The binder covered a surface made mostly of β-strands on a DUF4440 domain-containing protein from Exiguobacterium, where hydrophobic side chains lay among polar ones and loops supplied further contacts. The binder itself was a 68-residue minibinder with three helices.

Target sequence: METINLKQLSDERAALQVKGDLDAMRGIMHDEFRYVDSSGRQFDKETFLDQFVDPASVQWITQETVTFDETVAGEIALVQLLLEERFILGTNAYEGRFWVLHVYVKQEDTWLWQGGQSTMIHEV

Starting binder sequence: GPSLAELFRRLMEVSQQLYDHIQEEGADKVLELMFKNPDPNDPPMQQVMELERQAIQLRRDIIEAARQ

Predicted structure:
Amino acid sequence: METINLKQLSDERAALQVKGDLDAMRGIMHDEFRYVDSSGRQFDKETFLDQFVDPASVQWITQETVTFDETVAGEIALVQLLLEERFILGTNAYEGRFWVLHVYVKQEDTWLWQGGQSTMIHEV
Amino acid sequence: GPSLAELFRRLMEVSQQLYDHIQEEGADKVLELMFKNPDPNDPPMQQVMELERQAIQLRRDIIEAARQ
């Protein structure tokens, strides 16, 4: 069995979010998924899909990984990202950079996205 | 030092404090300021930026603990 490339998995995750592909995104997420957004609000798997993936709620234009740093510790992988994001909420377009931690866990030889936490980078 | 589980718990606490503060100050107002390059001496934003600093430090501590 080949070792999973976490950078490739992270890029696939970003692409699925931009596509708004709910079924594919759900398939790479752990059932106990937990995410904290840049306002400190917490989301479980279904609320994350509803609020941050479903095109009815958010329209992702781009999500680019500017830096990628991984630490693998057994069956857990910690990924630090600098993400540059462009998206539309309602009628407003937003652009921002976020310092992000993502957590992946290995379950039955498959890496699943367990969650993460985002912090906004201010342009000072 | 603190365990990985304890560090994640602290990160969740800091995140909850950030959310609570944003709600107390007025979510629409604070979120707009966050996107507009806030002044760190502005009282509504001072606590936001301190909590953001703490979250970043906790994530660094999490990475370091995982490498042990």

All structures and binding outcomes described here were computed, and none was measured experimentally. Each design was made from the best binder so far, the incumbent, and compared with it. Replacements always refer to the binder, and target residues are identified as such.

## Design 1: L11V and E52R

L11, in helix 1, rested against target Q117. E52, in helix 3, lay against target T119 and hydrogen-bonded to target H122. Were both replacements adopted, the target was predicted to be held far more weakly, so the starting binder remained the incumbent. The binder took up a different pose, with V11 against target L101 and R52 lacking a stable partner. Reversing the charge at position 52 may have removed an anchor, although L11V could also have contributed.

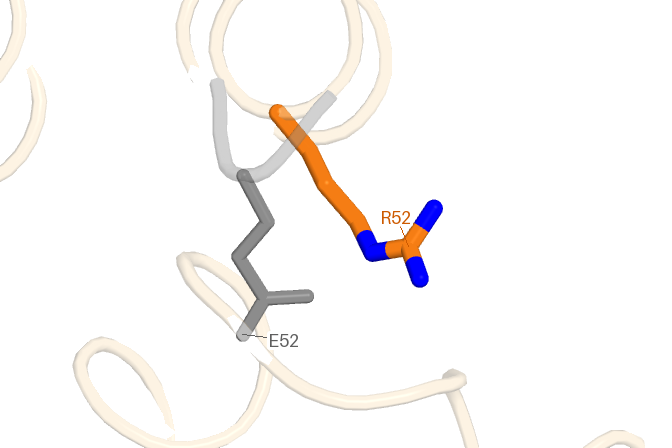
E52R, with the old binder overlaid on the new pose, the old side chain gray and the new one orange; target residues, blue in close-ups, are too distant to appear here. These views use one predicted model apiece and draw its polar contacts as dashes; the text follows the consensus of the predictions, so the two can differ.

## Design 2: F35W

F35, in helix 2, sat against target Y94 and M120. Modelling marked F35W as a probable improvement, and this design became the incumbent. Tryptophan kept those neighbours and also reached target F87 and F98, while binder R59 lost its hydrogen bond to the backbone of target Q117. The larger indole ring probably filled this aromatic patch more completely and buried more nonpolar surface.

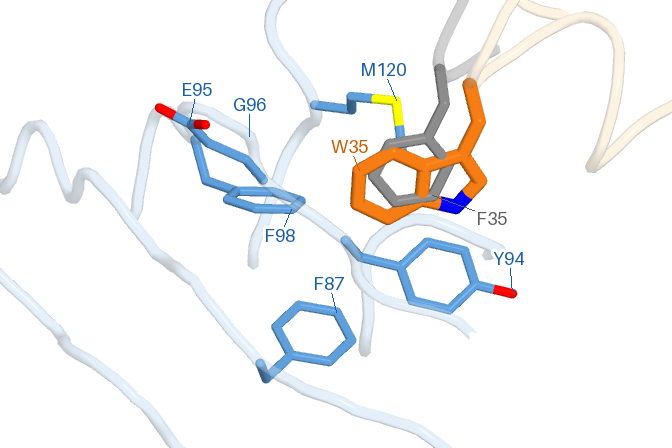
F35W beside target F87, Y94, F98 and M120.

## Design 3: E52K and A66Y

Both positions lay in helix 3, where E52 hydrogen-bonded to target H122 and A66 only grazed target T71, A73 and L78. Adding these replacements was expected to make binding much weaker, and neither was kept. The binder could not be placed reliably on the target. A positive charge at position 52, crowding by the bulky tyrosine, or both may have been responsible.

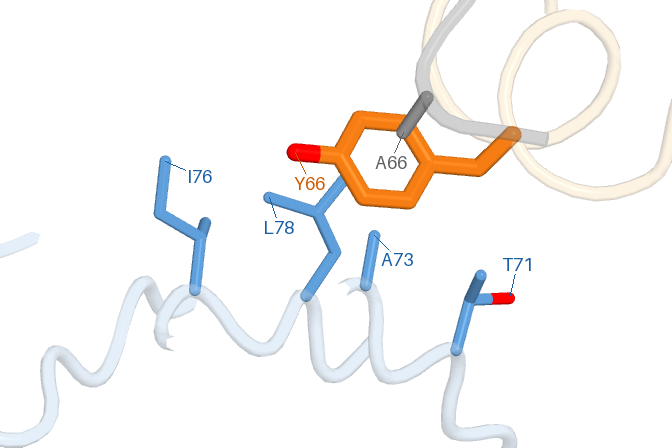
A66Y with target T71, A73, I76 and L78.

## Design 4: K36F

K36, in the loop after helix 2, had no consistent contact with the target. Following K36F, the binder was predicted to bind about as tightly as the incumbent, which was retained. The new ring met target Y94, but binder I62 lost contact with target L101. An extra aromatic contact at this loop position apparently brought no net benefit.

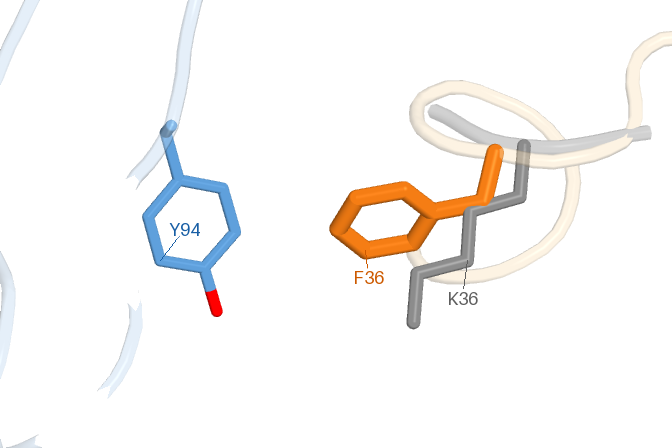
K36F next to target Y94.

## Design 5: M45L and R59K

In helix 3, M45 brushed target H122, while R59 lay across target W99 and L101 and hydrogen-bonded to target Q117 and T119. With this pair in place, the computed hold on the target was about the same, and the incumbent stood.

L45 made no lasting contact. K59 preserved the arginine's partners and added a hydrogen bond to the backbone of target W99. Binder I56 and I63 gained contacts with target W99 and L101, respectively, but binder M34 no longer leaned on target H122. Binder R67 traded its hydrogen bond with target T71 for one with the backbone of target E70. These gains and losses may have balanced.

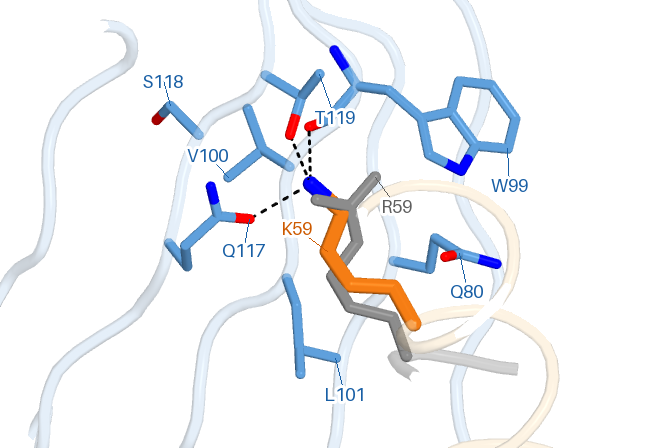
R59K among target W99, V100, L101, Q117 and T119.

## Design 6: Y19D and W35F

Y19, in helix 1, covered target G40 and R41, and W35 occupied the patch formed by target F87, Y94, F98 and M120. The prediction was a probable impairment, so both residues were retained. F35 touched the same patch, and D19 kept the tyrosine's neighbours while forming a backbone-to-backbone hydrogen bond with target S39. Among other shifts, binder R59 lost its bond to target T119. The result fitted the preference for the larger ring in design 2, although a cost from the aspartate could not be excluded.

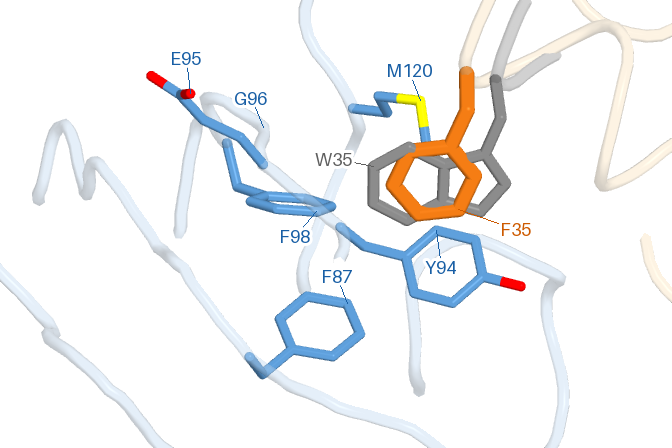
W35F with target F87, Y94, F98 and M120.

## Design 7: E52N and R59M

These replacements removed two charges from helix 3, where E52 bonded to target H122 and R59 to target Q117 and T119. Introducing them was expected to weaken binding, and they were dropped. N52 stayed against target T119 but hydrogen-bonded to the target's M120 backbone instead of H122. M59 lay against target W99, L101 and Q117 without hydrogen bonds. Despite a new bond from binder S15 to target Q117, losing the original polar contacts at either position plausibly explained the decline.

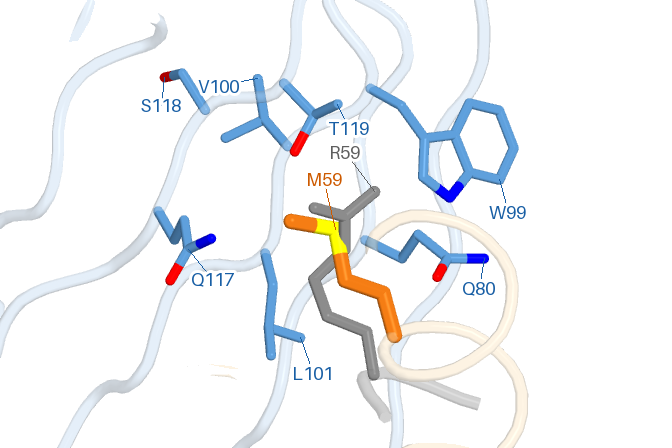
R59M facing target W99, L101, Q117 and T119.

## Design 8: R59K and I63H

R59 bonded to target Q117 and T119, and I63, one helical turn along, contacted target L78 and Q80. After both replacements, modelled binding was about as tight as that of the incumbent, which stayed. K59 again reached the backbone of target W99. H63 lay along target L78, V79 and Q80 and hydrogen-bonded to the target's T71 and Q80 backbone. Packing lost between binder M34 and target H122, and between binder I62 and target L101, may have offset these additions.

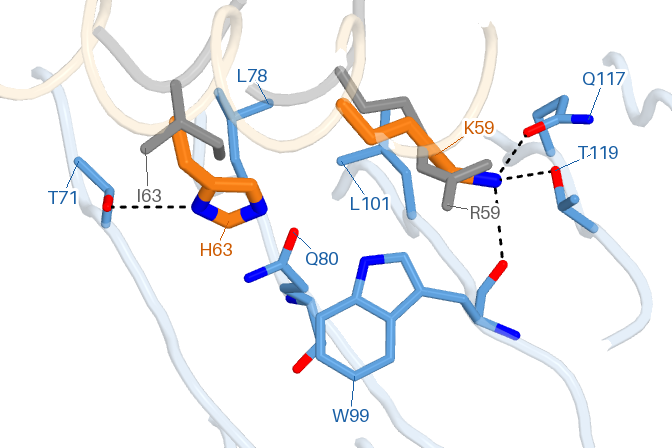
R59K and I63H with target T71, L78, Q80, W99, L101, Q117 and T119.

## Design 9: Y19F

This replacement removed the hydroxyl from Y19, which rested on target G40 and R41. Had Y19F been adopted, the target would have been held about equally tightly according to the prediction, and tyrosine was kept. Phenylalanine made the same contacts, suggesting that the hydroxyl contributed little.

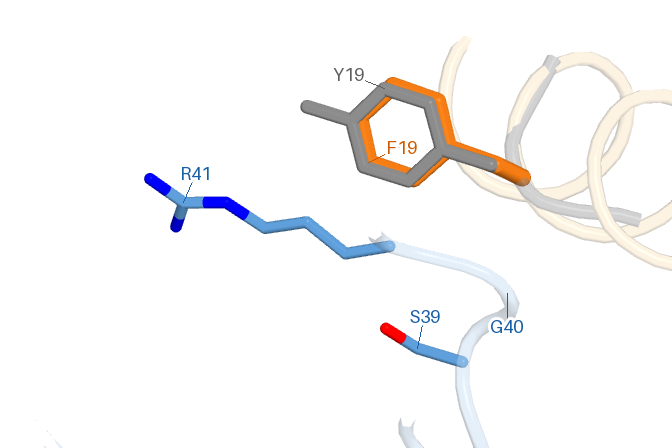
Y19F beside target S39, G40 and R41.

## Design 10: M12I and L18D

In helix 1, M12 contacted target V36 and Q42, and L18 contacted target S39. The computed verdict was a probable large impairment, and the pair was discarded. No dependable binding arrangement emerged. Burying a charged aspartate against the target loop could have been costly, as could exchanging flexible methionine for β-branched isoleucine, but their effects were not separated.

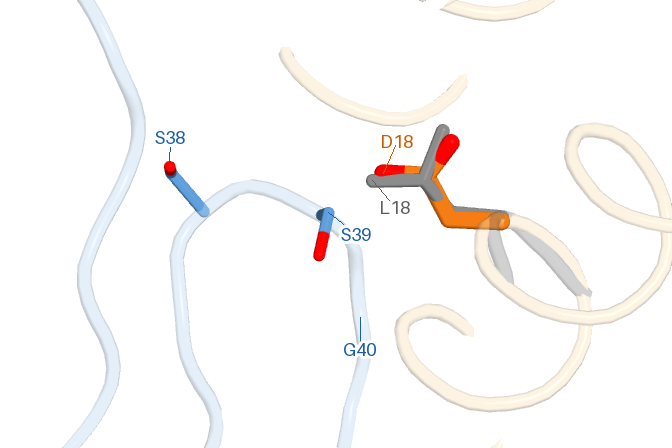
L18D near target S38, S39 and G40.

## Design 11: M49L

M49, in helix 3, leaned against target H122. Adding M49L was predicted to make little difference to binding, so the incumbent was unchanged. The shorter leucine only skimmed that histidine, which suggested that close methionine packing was dispensable here.

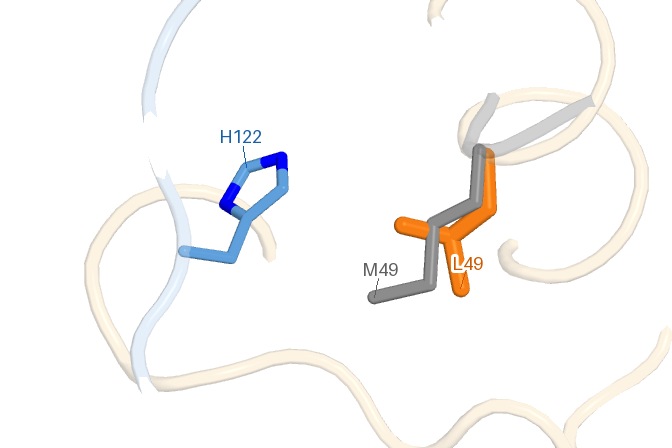
M49L next to target H122.

## Design 12: L31I and E52V

L31, in helix 2, made marginal contact with target S39, whereas E52 engaged target T119 and H122. Following these replacements, the binder was expected to bind far less tightly, and neither was carried forward. Its position on the target was uncertain. A valine side chain cannot reproduce the glutamate's hydrogen bond, making E52V a plausible cause, although L31I was not examined alone.

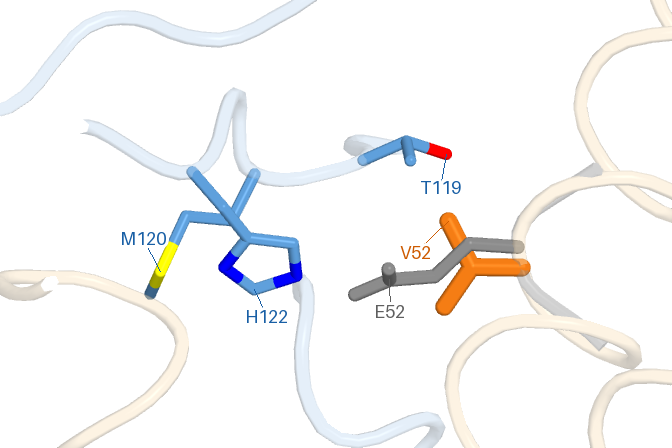
E52V, overlaid on the earlier design's pose, with target T119, M120 and H122.

## Design 13: E52V and I62S

Here the replacement of E52, the partner of target H122, accompanied one at I62, which met target L101 from helix 3. With both installed, the predicted hold on the target was far weaker, and the incumbent remained. Again, no trustworthy pose was found. The recurrence strengthened the case against valine at position 52, though a small, polar serine could also have sacrificed hydrophobic packing.

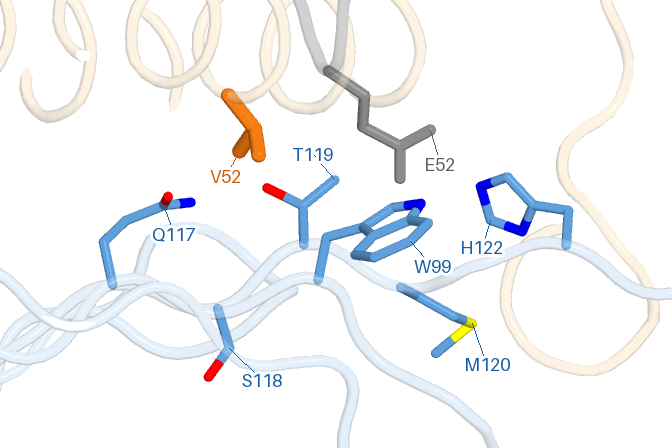
E52V, superimposed on the earlier design's pose, with target W99, Q117, T119, M120 and H122.

## Design 14: E13D and E32D

Neither E13 in helix 1 nor E32 in helix 2 engaged the target consistently. The calculation indicated a probable tie, and the replacements were left out. Both aspartates also lacked stable partners, so shortening these side chains while preserving their charge presumably had little bearing on the interface.

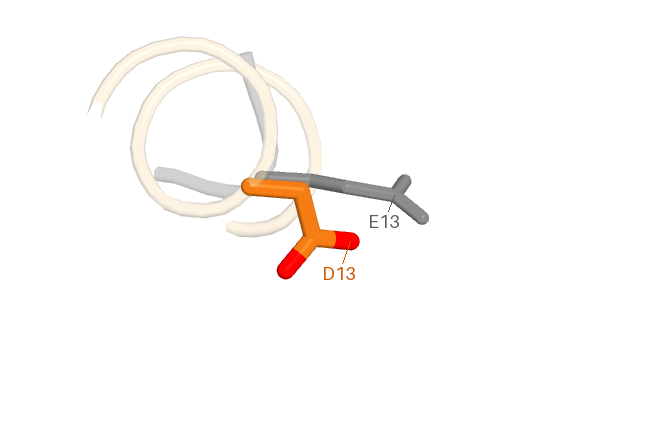
E13D, with no target residue near enough to be drawn.

## Design 15: M49L and R59K

M49 contacted target H122, while R59 spanned target W99, L101, Q117 and T119. Adding the replacements together was predicted to tighten binding, and this design, still carrying W35, became the incumbent.

L49 now sat against target H122. K59 kept the arginine's contacts, hydrogen-bonded to the backbone of target W99 and also touched target V100. The shifts at binder M34, I56, I63 and R67 seen in design 5 recurred. Because M49L alone and R59K in other pairings had brought no gain, the benefit appeared to depend on the combination. A subtly closer fit of helix 3 was possible, but the contacts did not fully explain the difference.

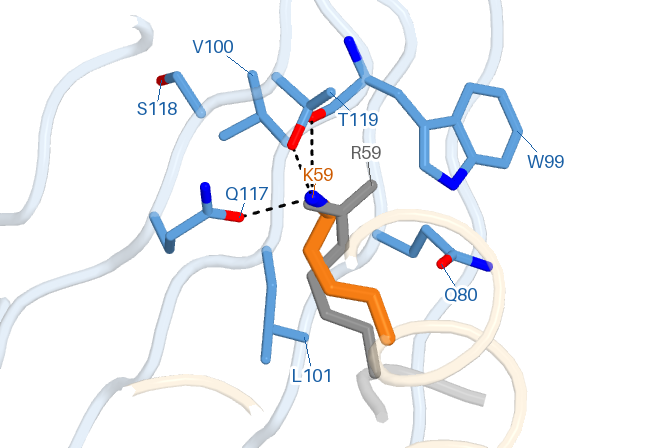
R59K surrounded by target W99, V100, L101, Q117 and T119.

## Design 16: R67K

R67, near the end of helix 3, formed a salt bridge with target D69, bonded to the backbone of target E70 and touched target T71. After R67K, the binder was expected to bind about as tightly as the new incumbent, and arginine stayed. Lysine lost the backbone bond but preserved the other interactions, suggesting that either positive side chain could serve here.

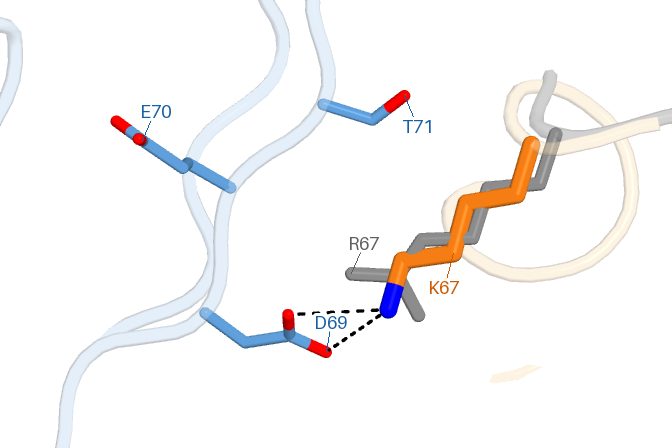
R67K with target D69, E70 and T71.

## Design 17: Q16L and R60K

Q16, in helix 1, lightly touched target Q42, and R60, in helix 3, grazed target Q80 and W99. Were both adopted, the target was predicted to be held about equally tightly, so the incumbent was kept. L16 remained peripheral. K60 contacted target W99 and made a backbone hydrogen bond with target Q80, but binder K59 lost its bond to the target's W99 backbone, possibly cancelling any gain.

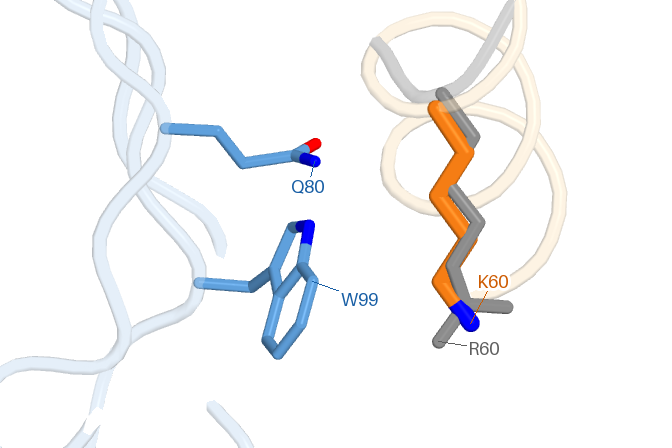
R60K beside target Q80 and W99.

## The resulting binder and its interface

Design 15 was the best overall. It carried F35W, M49L and R59K and was predicted to bind more tightly than the starting binder.

Final binder sequence: GPSLAELFRRLMEVSQQLYDHIQEEGADKVLELMWKNPDPNDPPMQQVLELERQAIQLKRDIIEAARQ

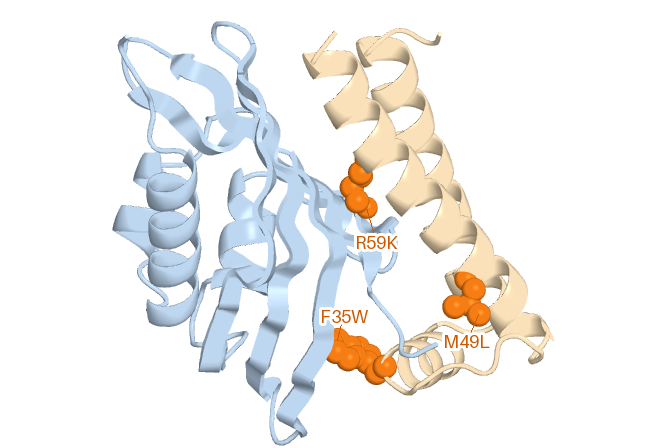
The whole final complex, with the target pale blue, the binder pale orange and the side chains introduced by F35W, M49L and R59K as orange spheres.

The predictions favored a large aromatic side chain at binder position 35, with tryptophan preferred to phenylalanine against target F87, Y94, F98 and M120. In helix 3, they favored glutamate at 52, facing target T119 and H122, and a long, positive hydrogen-bond donor at 59, reaching target W99, Q117 and T119. Lysine did best there when paired with leucine at 49. Hydrophobic binder residues F8, I56, I62 and I63 covered the strands in the final model, while either arginine or lysine at 67 suited target D69, and either tyrosine or phenylalanine at 19 suited target G40 and R41.

The predictions weighed most consistently against replacing E52. Every design that did so fared worse, and far worse with arginine, lysine or valine, although each carried a second replacement. They also disfavored the pairs that put aspartate at binder position 18 or 19, and so supported keeping uncharged, largely nonpolar side chains where helix 1 met target S39, G40 and R41.